# Antibody substitutions against a DUF1905 domain

This site asks an antibody to handle two kinds of chemistry at once. A loop bearing a tyrosine and a tryptophan offers large rings to bury, but also backbone groups that need hydrogen-bond partners. On either side lie strands rich in nonpolar residues and a helix carrying charges.

The target is a DUF1905 domain-containing protein from unclassified Armatimonadota, and the binder is an antibody Fv with a heavy chain (HC) and a light chain (LC). Every structure and effect described here comes from computational prediction rather than measurement.

Target sequence: MEIPFEAVAFEWRGPAPFLFARLPEEAAAQVRAVARELSYGWGCITCTVTVGDTTVKTSLMPKDGGYLVPLKVDLQRAENLTVDSVVVGTVRLGSG

Starting Fv: VH: QVQLVQSGAEVKKPGSSVKVSCKASGGSFSKYPISWVRQAPGQGLEWMGGIILDLGFINYAQKFQGRVTITADESTSTAYMELSSLRSEDTAVYYCARHYMGGGEINGMDIWGQGTMVTVSS VL: DIQMTQSPSTLSASVGDRVTITCRASQSIINHLAWYQQKPGKAPKLLIYKASTLQSGVPSRFSGSGSGTEFTLTISSLQPDDFATYYCQQYLELPDTFGGGTKVEIK

Computed backbone of the complex, before any changes:
């Protein structure tokens, strides 16, 4: 299952500095429709994220009724992502 | 062997705050979900919130939203739970617990701290 | 929130009895269900996760079954060490929620 998205990268300064993109509501709704079957616990869902020519494995994390995509350092470096970057990508879920 | 050691018992007045620490020893801390669970005297178990440090993921039960803050310090392998605006109903034993991560999936809580008694009395 | 309803709340049994405790979820949790044992003054101890997987070091007289919304913990032959309170818990989605507990008492 592949879900295209476009979102603005932001930084959260929790226990470690992380860069994230929040899925727009249309993409979040598609995830929500399959989340019960695909979650490995806590509403978290294993996925791959593709931005440009780079694909990484990560987890979708539920937040405030939507989902966050962690933009890990490998992806940041490969695609030159920083705070306020416009991220155009695709999330691939589960066994699809 | 992984152990979770919590800070000692506390007696608090209504309206104050309490911060309970939970130190992990003998193993990895940051990759595992850590939950805070409380139990009022004679009552059942109640999940308050949790953290996955490596993912930057924090979530709180709605009942405690706005009153609970969960943090962690990777350098000391210590998680913290702070509960503010204390009421007599917050009198409970507060546990931290680590979830088992088998095959990349979150499972039950296999390691528990010893519990911290917090008594709120006027 | 997913509500967990546990029954019975109290159960009297003798050593050697087969004991069955049930837990119902308000929505499907697939197999994201854990069972805990708690003795007075102690932290809970994980017995079973993923509905039916026995935690390392837990005696084989404990077993779990079920999926979706209905789950069972069985103690095949109750031992003196098994008099305790038992809780089920779902961890499919947040908040984690627990059943109300089942106290297993000596008859």
């Amino acid at each position: 299952m592949e879900i295209p998205f476009e979102a603005v990268a932001f930084e959260w300064r929790g226990p470690a500095p992380f860069l994230f993109a929040r899925l727009p509501e249309e993409a979040a709704a598609q995830v929500r429709a399959v989340a019960r079957e695909l979650s490995y616990g806590w509403g978290c869902i294993t996925c791959t994220v593709t931005v440009g020519d780079t694909t990484v494995k990560t987890s979708l994390m539920p937040k405030d009724g939507g989902y966050l995509v962690p933009l890990k350092v490998d992806l940041q470096r490969a695609e030159n992502l920083t705070v306020d970057s416009v991220v155009v990508g695709t999330v691939r879920l589960g066994s699809g | 062997q992984v152990q979770l050691v919590q800070s000692g018992a506390e007696v608090k007045k209504p309206g104050s705050s309490v911060k309970v620490s939970c130190k992990a020893s003998g193993g990895s801390f940051s990759k595992y979900p850590i939950s805070w669970v409380r139990q009022a005297p004679g009552q059942g178990l109640e999940w308050m919130g949790g953290i996955i440090l490596d993912l930057g993921f924090i979530n709180y039960a709605q009942k405690f939203q706005g009153r609970v803050t969960i943090t962690a310090d990777e350098s000391t392998s210590t998680a913290y739970m702070e509960l503010s605006s204390l009421r007599s109903e917050d009198t409970a034993v507060y546990y931290c617990a680590r979830h088992y991560m088998g095959g990349g999936e979150i499972n039950g809580m296999d390691i528990w701290g010893q519990g911290t008694m917090v008594t709120v009395s006027s | 929130d997913i509500q967990m309803t546990q029954s019975p709340s109290t159960l009297s049994a003798s050593v050697g009895d087969r004991v069955t405790i049930t837990c119902r979820a308000s929505q499907s949790i697939i197999n994201h269900l854990a069972w805990y044992q708690q003795k007075p003054g102690k932290a809970p101890k994980l017995l079973i996760y993923k509905a039916s997987t026995l935690q390392s070091g837990v005696p084989s007289r404990f077993s779990g079954s079920g999926s979706g919304t209905e789950f069972t913990l069985t103690i095949s032959s109750l031992q003196p060490d098994d008099f305790a309170t038992y809780y089920c818990q779902q961890y499919l989605e947040l908040p984690d929620t627990f059943g109300g507990g089942t106290k297993v008492e000596i008859k």

Numbering runs sequentially along each chain, and residues without an HC or LC label belong to the target. In the starting model, both chains surround Trp42, the HC reaches Trp12, Pro15, Tyr40 and Met61, and the LC meets helical Arg36 and Glu37. Each trial modifies the incumbent, the best design so far, and is judged against it.

## Trial 1: HC E105F, LC Y91H/L94K

When HC E105F and LC Y91H/L94K are introduced, predicted binding is about the same. HC Phe105 in CDR-H3 lies against Tyr40 as the glutamate did, and LC His91 in CDR-L3 keeps the backbone hydrogen bond to Trp42. LC Lys94 only grazes Trp42, where leucine packed, while LC His32 gains contact with Tyr40. Gains and losses may cancel, and the incumbent stays.

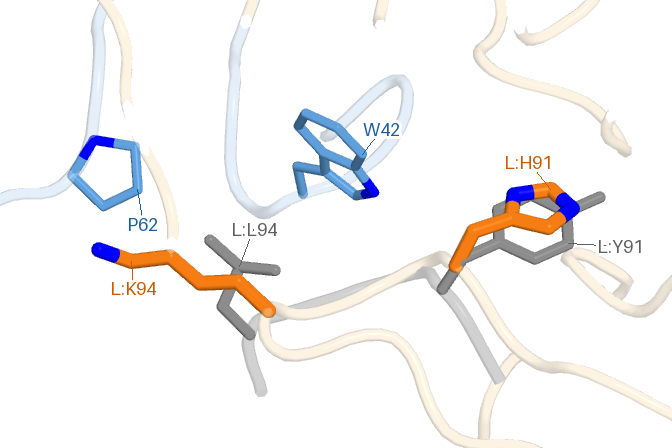
LC Y91H/L94K near Trp42 and Pro62, with old side chains in gray, new ones in orange and target residues in blue. Here and below, any dashes link polar atoms that lie close in one sampled model; a bond that most other predictions lack is treated as absent in the text.

## Trial 2: HC G56P/I106F, LC I30R

The predicted change in binding for HC G56P/I106F with LC I30R is a decrease. HC Pro56 in CDR-H2 gains packing on Phe18, and HC Phe106 in CDR-H3 keeps the isoleucine's contacts with Tyr40, Gly41 and Trp42. LC Arg30 in CDR-L1 adds hydrogen bonds to the Arg36 and Ser39 backbone. These contacts do not explain the loss, and the set is dropped.

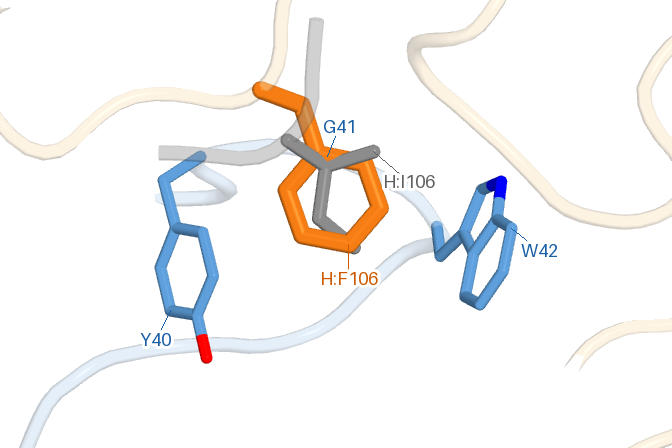
HC I106F beside Tyr40, Gly41 and Trp42.

## Trial 3: HC L53D/F57L, LC L94I

For HC L53D/F57L with LC L94I, computed binding is far weaker, and no reliable pose emerges. In the incumbent, HC Leu53 covers Pro15, HC Phe57 spans Trp42 and Met61, and LC Leu94 rests on Trp42. Placing a charge against proline and removing an aromatic ring from CDR-H2 are both plausible costs, though neither is isolated.

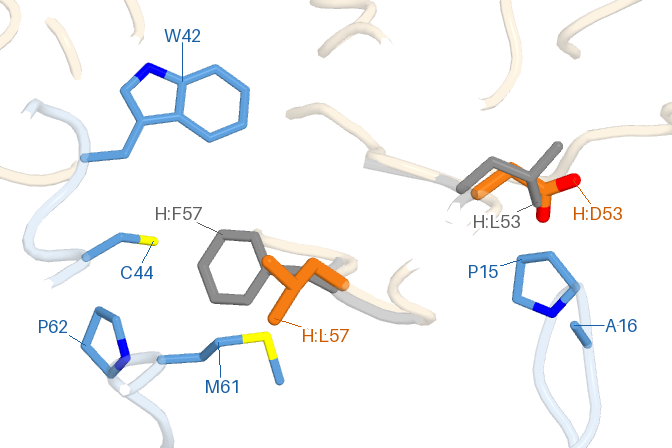
HC L53D/F57L laid onto the earlier pose, near Pro15, Trp42 and Met61.

## Trial 4: HC I51L/F57I

The predicted effect of HC I51L/F57I is weaker binding. HC position 51 in CDR-H2 is marginal to the interface with either side chain. HC Ile57 reaches Cys44 and Met61 but gives up Trp42, while HC Ile52 and HC Leu55 lose their packing on Trp42 and Met61, respectively. The flat phenyl ring may help seat this whole loop, and it is retained.

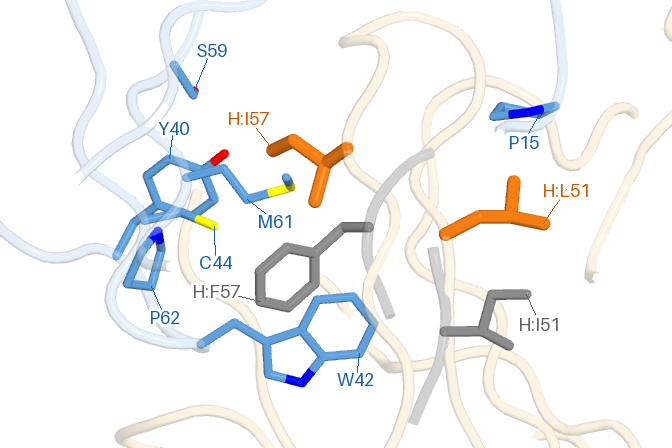
HC I51L/F57I with Pro15, Trp42, Cys44 and Met61.

## Trial 5: HC G56Y, LC L92T/D96F

The HC G56Y, LC L92T/D96F variant is predicted to perform far worse than the incumbent, and the model cannot place it with confidence. In the incumbent's CDR-L3, LC Leu92 pairs with the backbone of Trp42 and Gly43, and LC Asp96 hydrogen-bonds to Trp42. Phenylalanine cannot replace the aspartate's bond, although the threonine or the much larger residue at HC 56 could also be responsible.

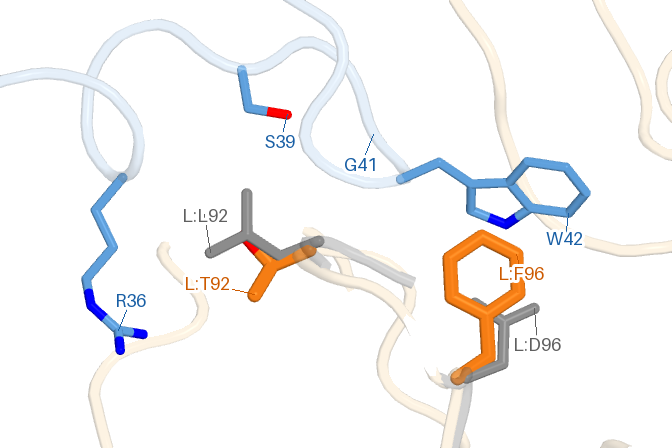
LC L92T/D96F laid onto the earlier pose, near Arg36, Ser39, Gly41 and Trp42.

## Trial 6: LC S28Y

With LC S28Y, the modelled complex is about as tight as before. This CDR-L1 position hydrogen-bonds to Arg36 through its backbone, which tyrosine does just as serine did. The ring finds no new packing, and serine stays.

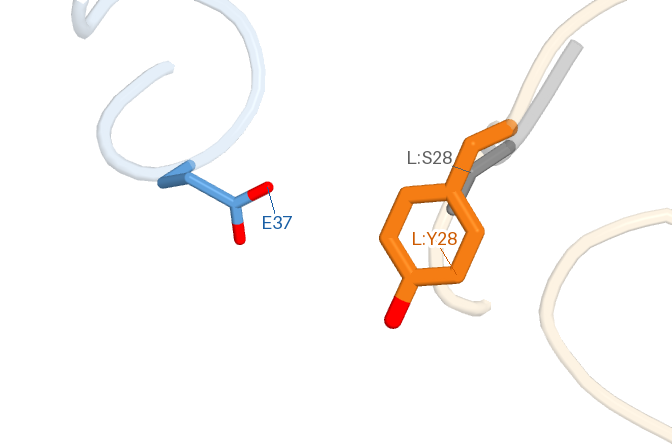
LC S28Y near Glu37.

## Trial 7: HC I58L

For HC I58L, the expected change in binding is essentially none. This CDR-H2 side chain trades contact with Trp12 for Gly14, and HC Phe57 picks up Cys44. Moving the branch point seems merely to redistribute nonpolar contact, so the incumbent stands.

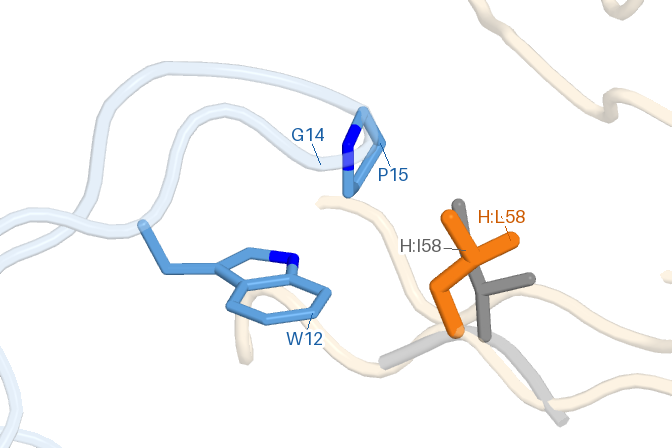
HC I58L beside Trp12, Gly14 and Pro15.

## Trial 8: HC F57L/I106W

HC F57L/I106W is computed to give much weaker binding, with no dependable pose. Both original residues pack on Trp42, and HC Ile106 also pairs with the Tyr40 backbone. Shrinking one neighbor of the tryptophan while enlarging another may spoil its pocket, but their shares cannot be separated.

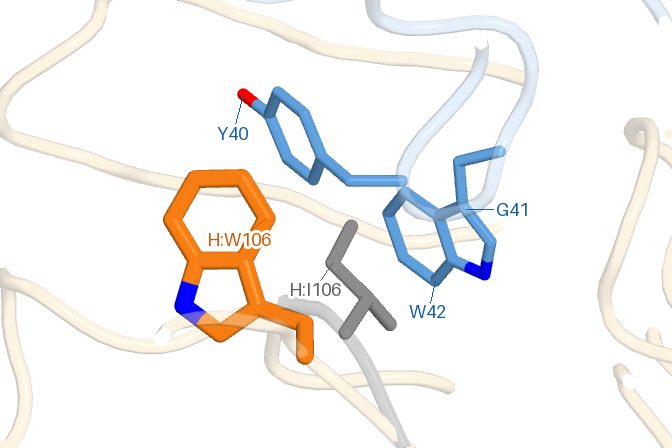
HC I106W laid onto the earlier pose, beside Tyr40, Gly41 and Trp42.

## Trial 9: LC Y91N

LC Y91N is expected to strengthen binding. The backbone hydrogen bond to Trp42 survives, LC His32 gains packing on Tyr40, and LC Asp96 loses its packing on Trp42. A smaller side chain may let the loops settle differently. However, the LC His32 contact also appeared in trial 1 without a net gain, so the explanation is incomplete. This variant becomes the incumbent.

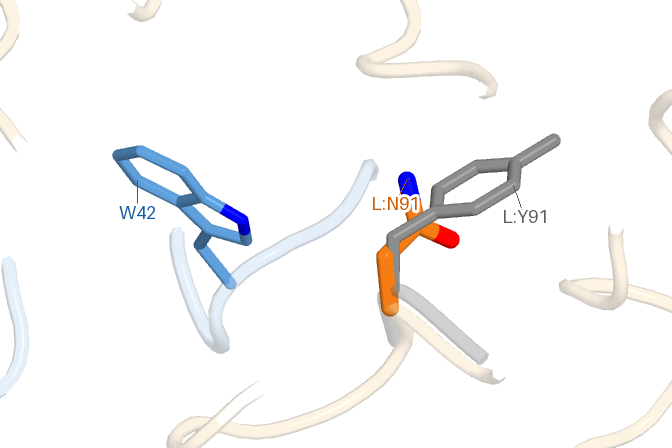
LC Y91N next to Trp42.

## Trial 10: HC S35N/H99Y/G104S

HC S35N/H99Y/G104S fares far worse than the incumbent in the prediction. HC Asn35 in CDR-H1 gains a hydrogen bond to Trp42. In CDR-H3, HC Tyr99 packs on Trp42 as histidine did, and HC Ser104 brushes Thr46 instead of Tyr40. LC Gln27 loses its hold on Arg36, suggesting that added bulk shifts the fit despite the new bond. The set is discarded.

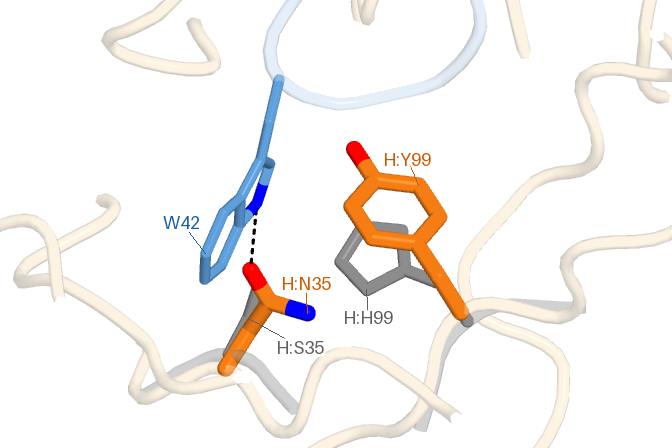
HC S35N/H99Y around Trp42, with the old binder laid onto the new pose.

## Trial 11: HC G104F

Introducing HC G104F makes the predicted complex weaker. Phenylalanine packs on Tyr40, which glycine only skimmed, but LC Gln27 no longer packs on Arg36. CDR-H3 may need glycine's small size or backbone freedom more than another ring contact. Glycine stays.

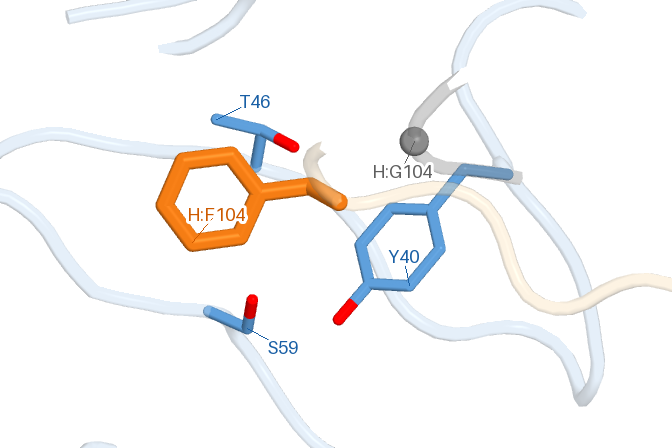
HC G104F with Tyr40, Thr46 and Ser59.

## Trial 12: HC S35A/G50S/L55W

The computed change for HC S35A/G50S/L55W is a large decrease in binding. HC Ala35 loses the serine's faint contact with Trp42. In CDR-H2, HC Ser50 now presses on Trp42 and HC Trp55 on Met61, both firmer contacts than before, while HC Phe57 loses Pro62. The larger side chains may displace the loop, and none of the three is kept.

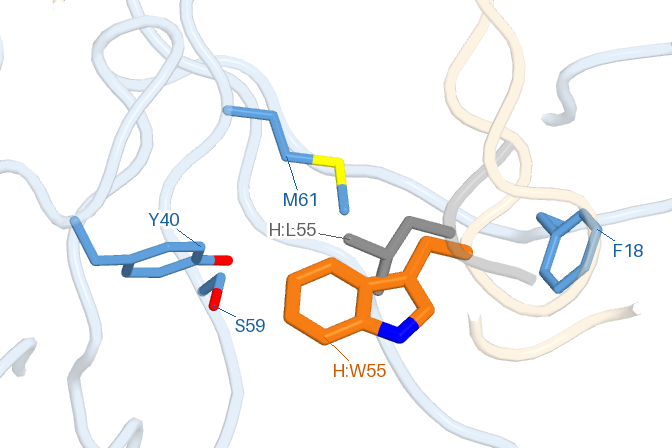
HC L55W among Phe18, Tyr40, Ser59 and Met61.

## Trial 13: HC I58F, LC E93L

HC I58F with LC E93L yields tighter computed binding. Where the incumbent's isoleucine just grazes Trp12 and Lys63, HC Phe58 packs on both, and its backbone hydrogen-bonds to Lys63. Neighboring HC Asn59 gains a bond to the Pro62 backbone. In CDR-L3, LC Leu93 forfeits the salt bridge to Arg36 and makes only light contacts. Better seating of CDR-H2 plausibly outweighs that loss, though neither substitution is tested alone. Both are carried forward.

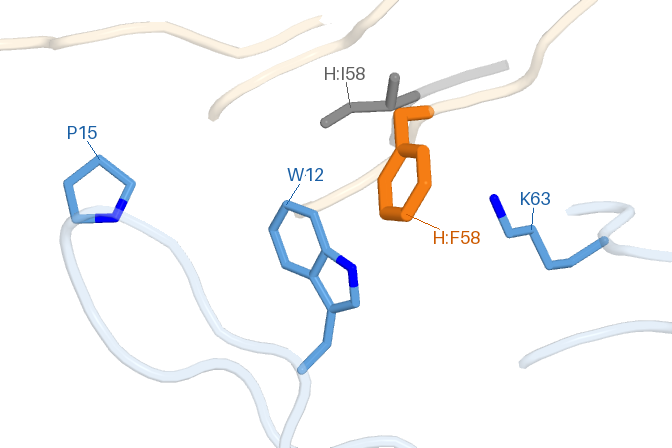
HC I58F beside Trp12, Pro15 and Lys63.

## Trial 14: HC G104L, LC S28T/L92F

The expected result of HC G104L with LC S28T/L92F is much weaker binding. HC Leu104 gains little contact, and LC Thr28 loses the backbone bond to Arg36. LC Phe92 still pairs with Trp42 and Gly43 but leaves Ser39 for Arg36. The HC bonds to Pro62 and Lys63 also vanish, suggesting a disturbance across the interface. The incumbent is unchanged.

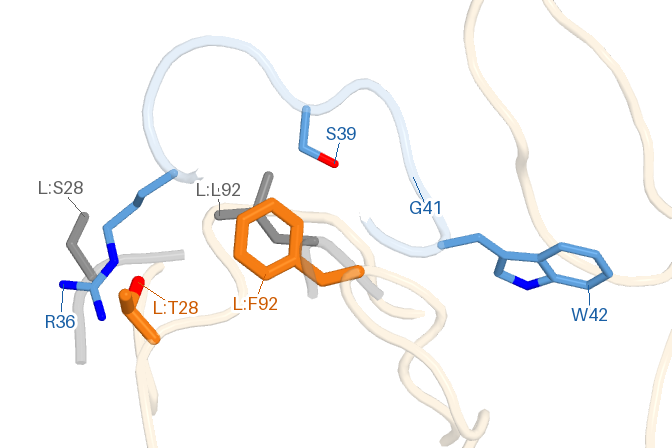
LC S28T/L92F with Arg36, Ser39, Gly41 and Trp42.

## Trial 15: HC G56N/F58I

The HC G56N/F58I variant is predicted to perform on par with the incumbent. HC Asn56 turns glycine's slight contacts into packing on Trp12, Gly14, Pro15, Phe18 and Phe20, and it hydrogen-bonds to the Ala16 backbone. HC Ile58 keeps the bond to Lys63 but no longer packs on it. The substitutions may offset each other, and neither is adopted.

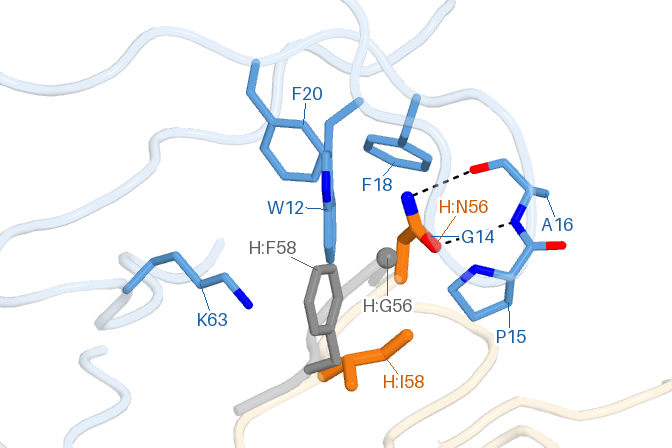
HC G56N/F58I with Trp12, Pro15, Ala16, Phe18, Phe20 and Lys63.

## Trial 16: HC F57Y/E105R, LC L93E

When HC F57Y/E105R and LC L93E are introduced, modelled binding hardly changes. HC Tyr57 retains Trp42, Met61 and Pro62, exchanges Cys44 for Trp12, and hydrogen-bonds to the Pro62 backbone. HC Arg105 packs on Tyr40 despite the reversed charge, and LC Glu93 does not recover its salt bridge. Keeping a ring at HC 57 probably preserves the fit. The incumbent stays.

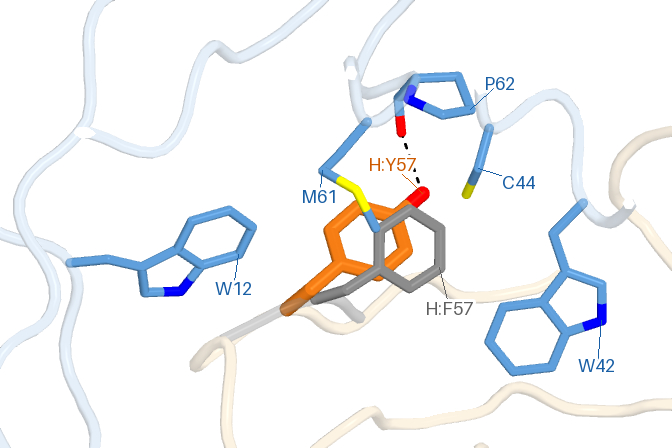
HC F57Y with Trp12, Trp42, Cys44, Met61 and Pro62.

## Trial 17: HC I52W/E105R, LC L94I

For HC I52W/E105R with LC L94I, the predicted change is an increase in binding. HC Trp52 in CDR-H2 packs on Tyr40, whereas isoleucine met Trp42, and HC Arg105 maintains its Tyr40 contact. LC Ile94 keeps Trp42 and adds Pro62. HC Leu55 gains Ser59, while LC Asp96 loses packing on Trp42. Fuller burial of Tyr40 and Pro62 may explain the gain, but no substitution is isolated. All three are kept.

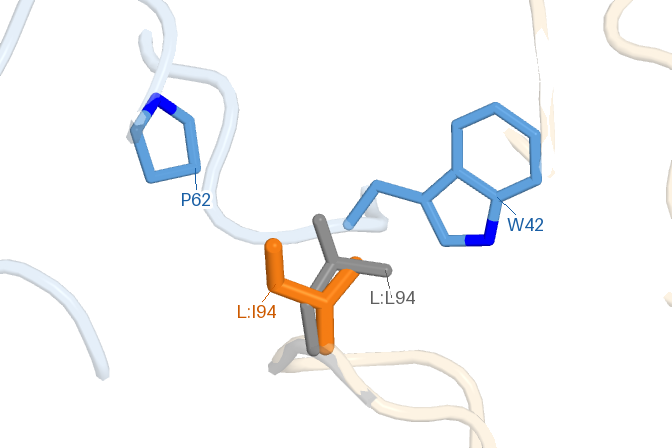
LC L94I beside Trp42 and Pro62.

## The resulting design

The best design carries HC I52W/I58F/E105R and LC Y91N/E93L/L94I. Its predicted binding is far stronger than at the start, and its interface is modelled with confidence.

Final Fv: VH: QVQLVQSGAEVKKPGSSVKVSCKASGGSFSKYPISWVRQAPGQGLEWMGGIWLDLGFFNYAQKFQGRVTITADESTSTAYMELSSLRSEDTAVYYCARHYMGGGRINGMDIWGQGTMVTVSS VL: DIQMTQSPSTLSASVGDRVTITCRASQSIINHLAWYQQKPGKAPKLLIYKASTLQSGVPSRFSGSGSGTEFTLTISSLQPDDFATYYCQQNLLIPDTFGGGTKVEIK

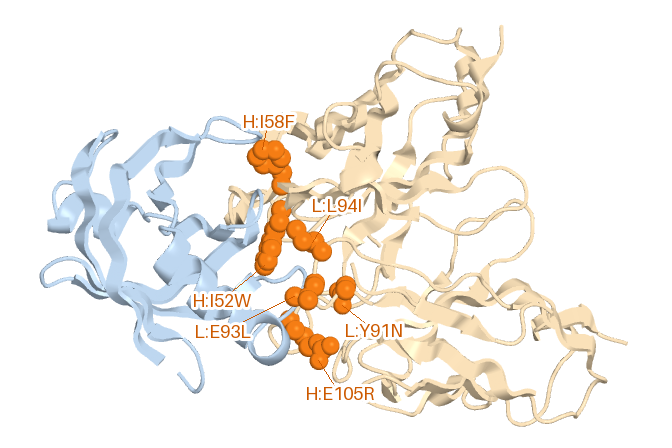
The final complex, with the target in pale blue, the binder in pale orange and side chains that differ from the start as orange spheres.

## What the predictions favor

The predictions favor enclosing Trp42 with HC Pro33, Trp47, Phe57, His99 and Ile106 and LC Ile94, with LC Asp96 as a polar partner. Backbone hydrogen bonds from HC 106 and LC 91 and 92 secure the same target loop, and asparagine is preferred to tyrosine at LC 91.

Around this core, the favored design has an aromatic ring at HC 57 over Met61 and Pro62, phenylalanine at HC 58 against Trp12 and Lys63, and leucine at HC 53 on Pro15. Tyr40 is covered by HC Trp52, HC Arg105 and LC His32. HC 105 appears tolerant of different charges, and the salt bridge to Arg36 seems dispensable.

The predictions argue against replacing HC Gly104, most directly with phenylalanine. Aliphatic residues at HC 57, aromatics at HC 106, and changes to LC Leu92 or Asp96 also look risky, although that evidence comes only from combined substitutions. An added contact appears useful only when the surrounding loops keep their fit.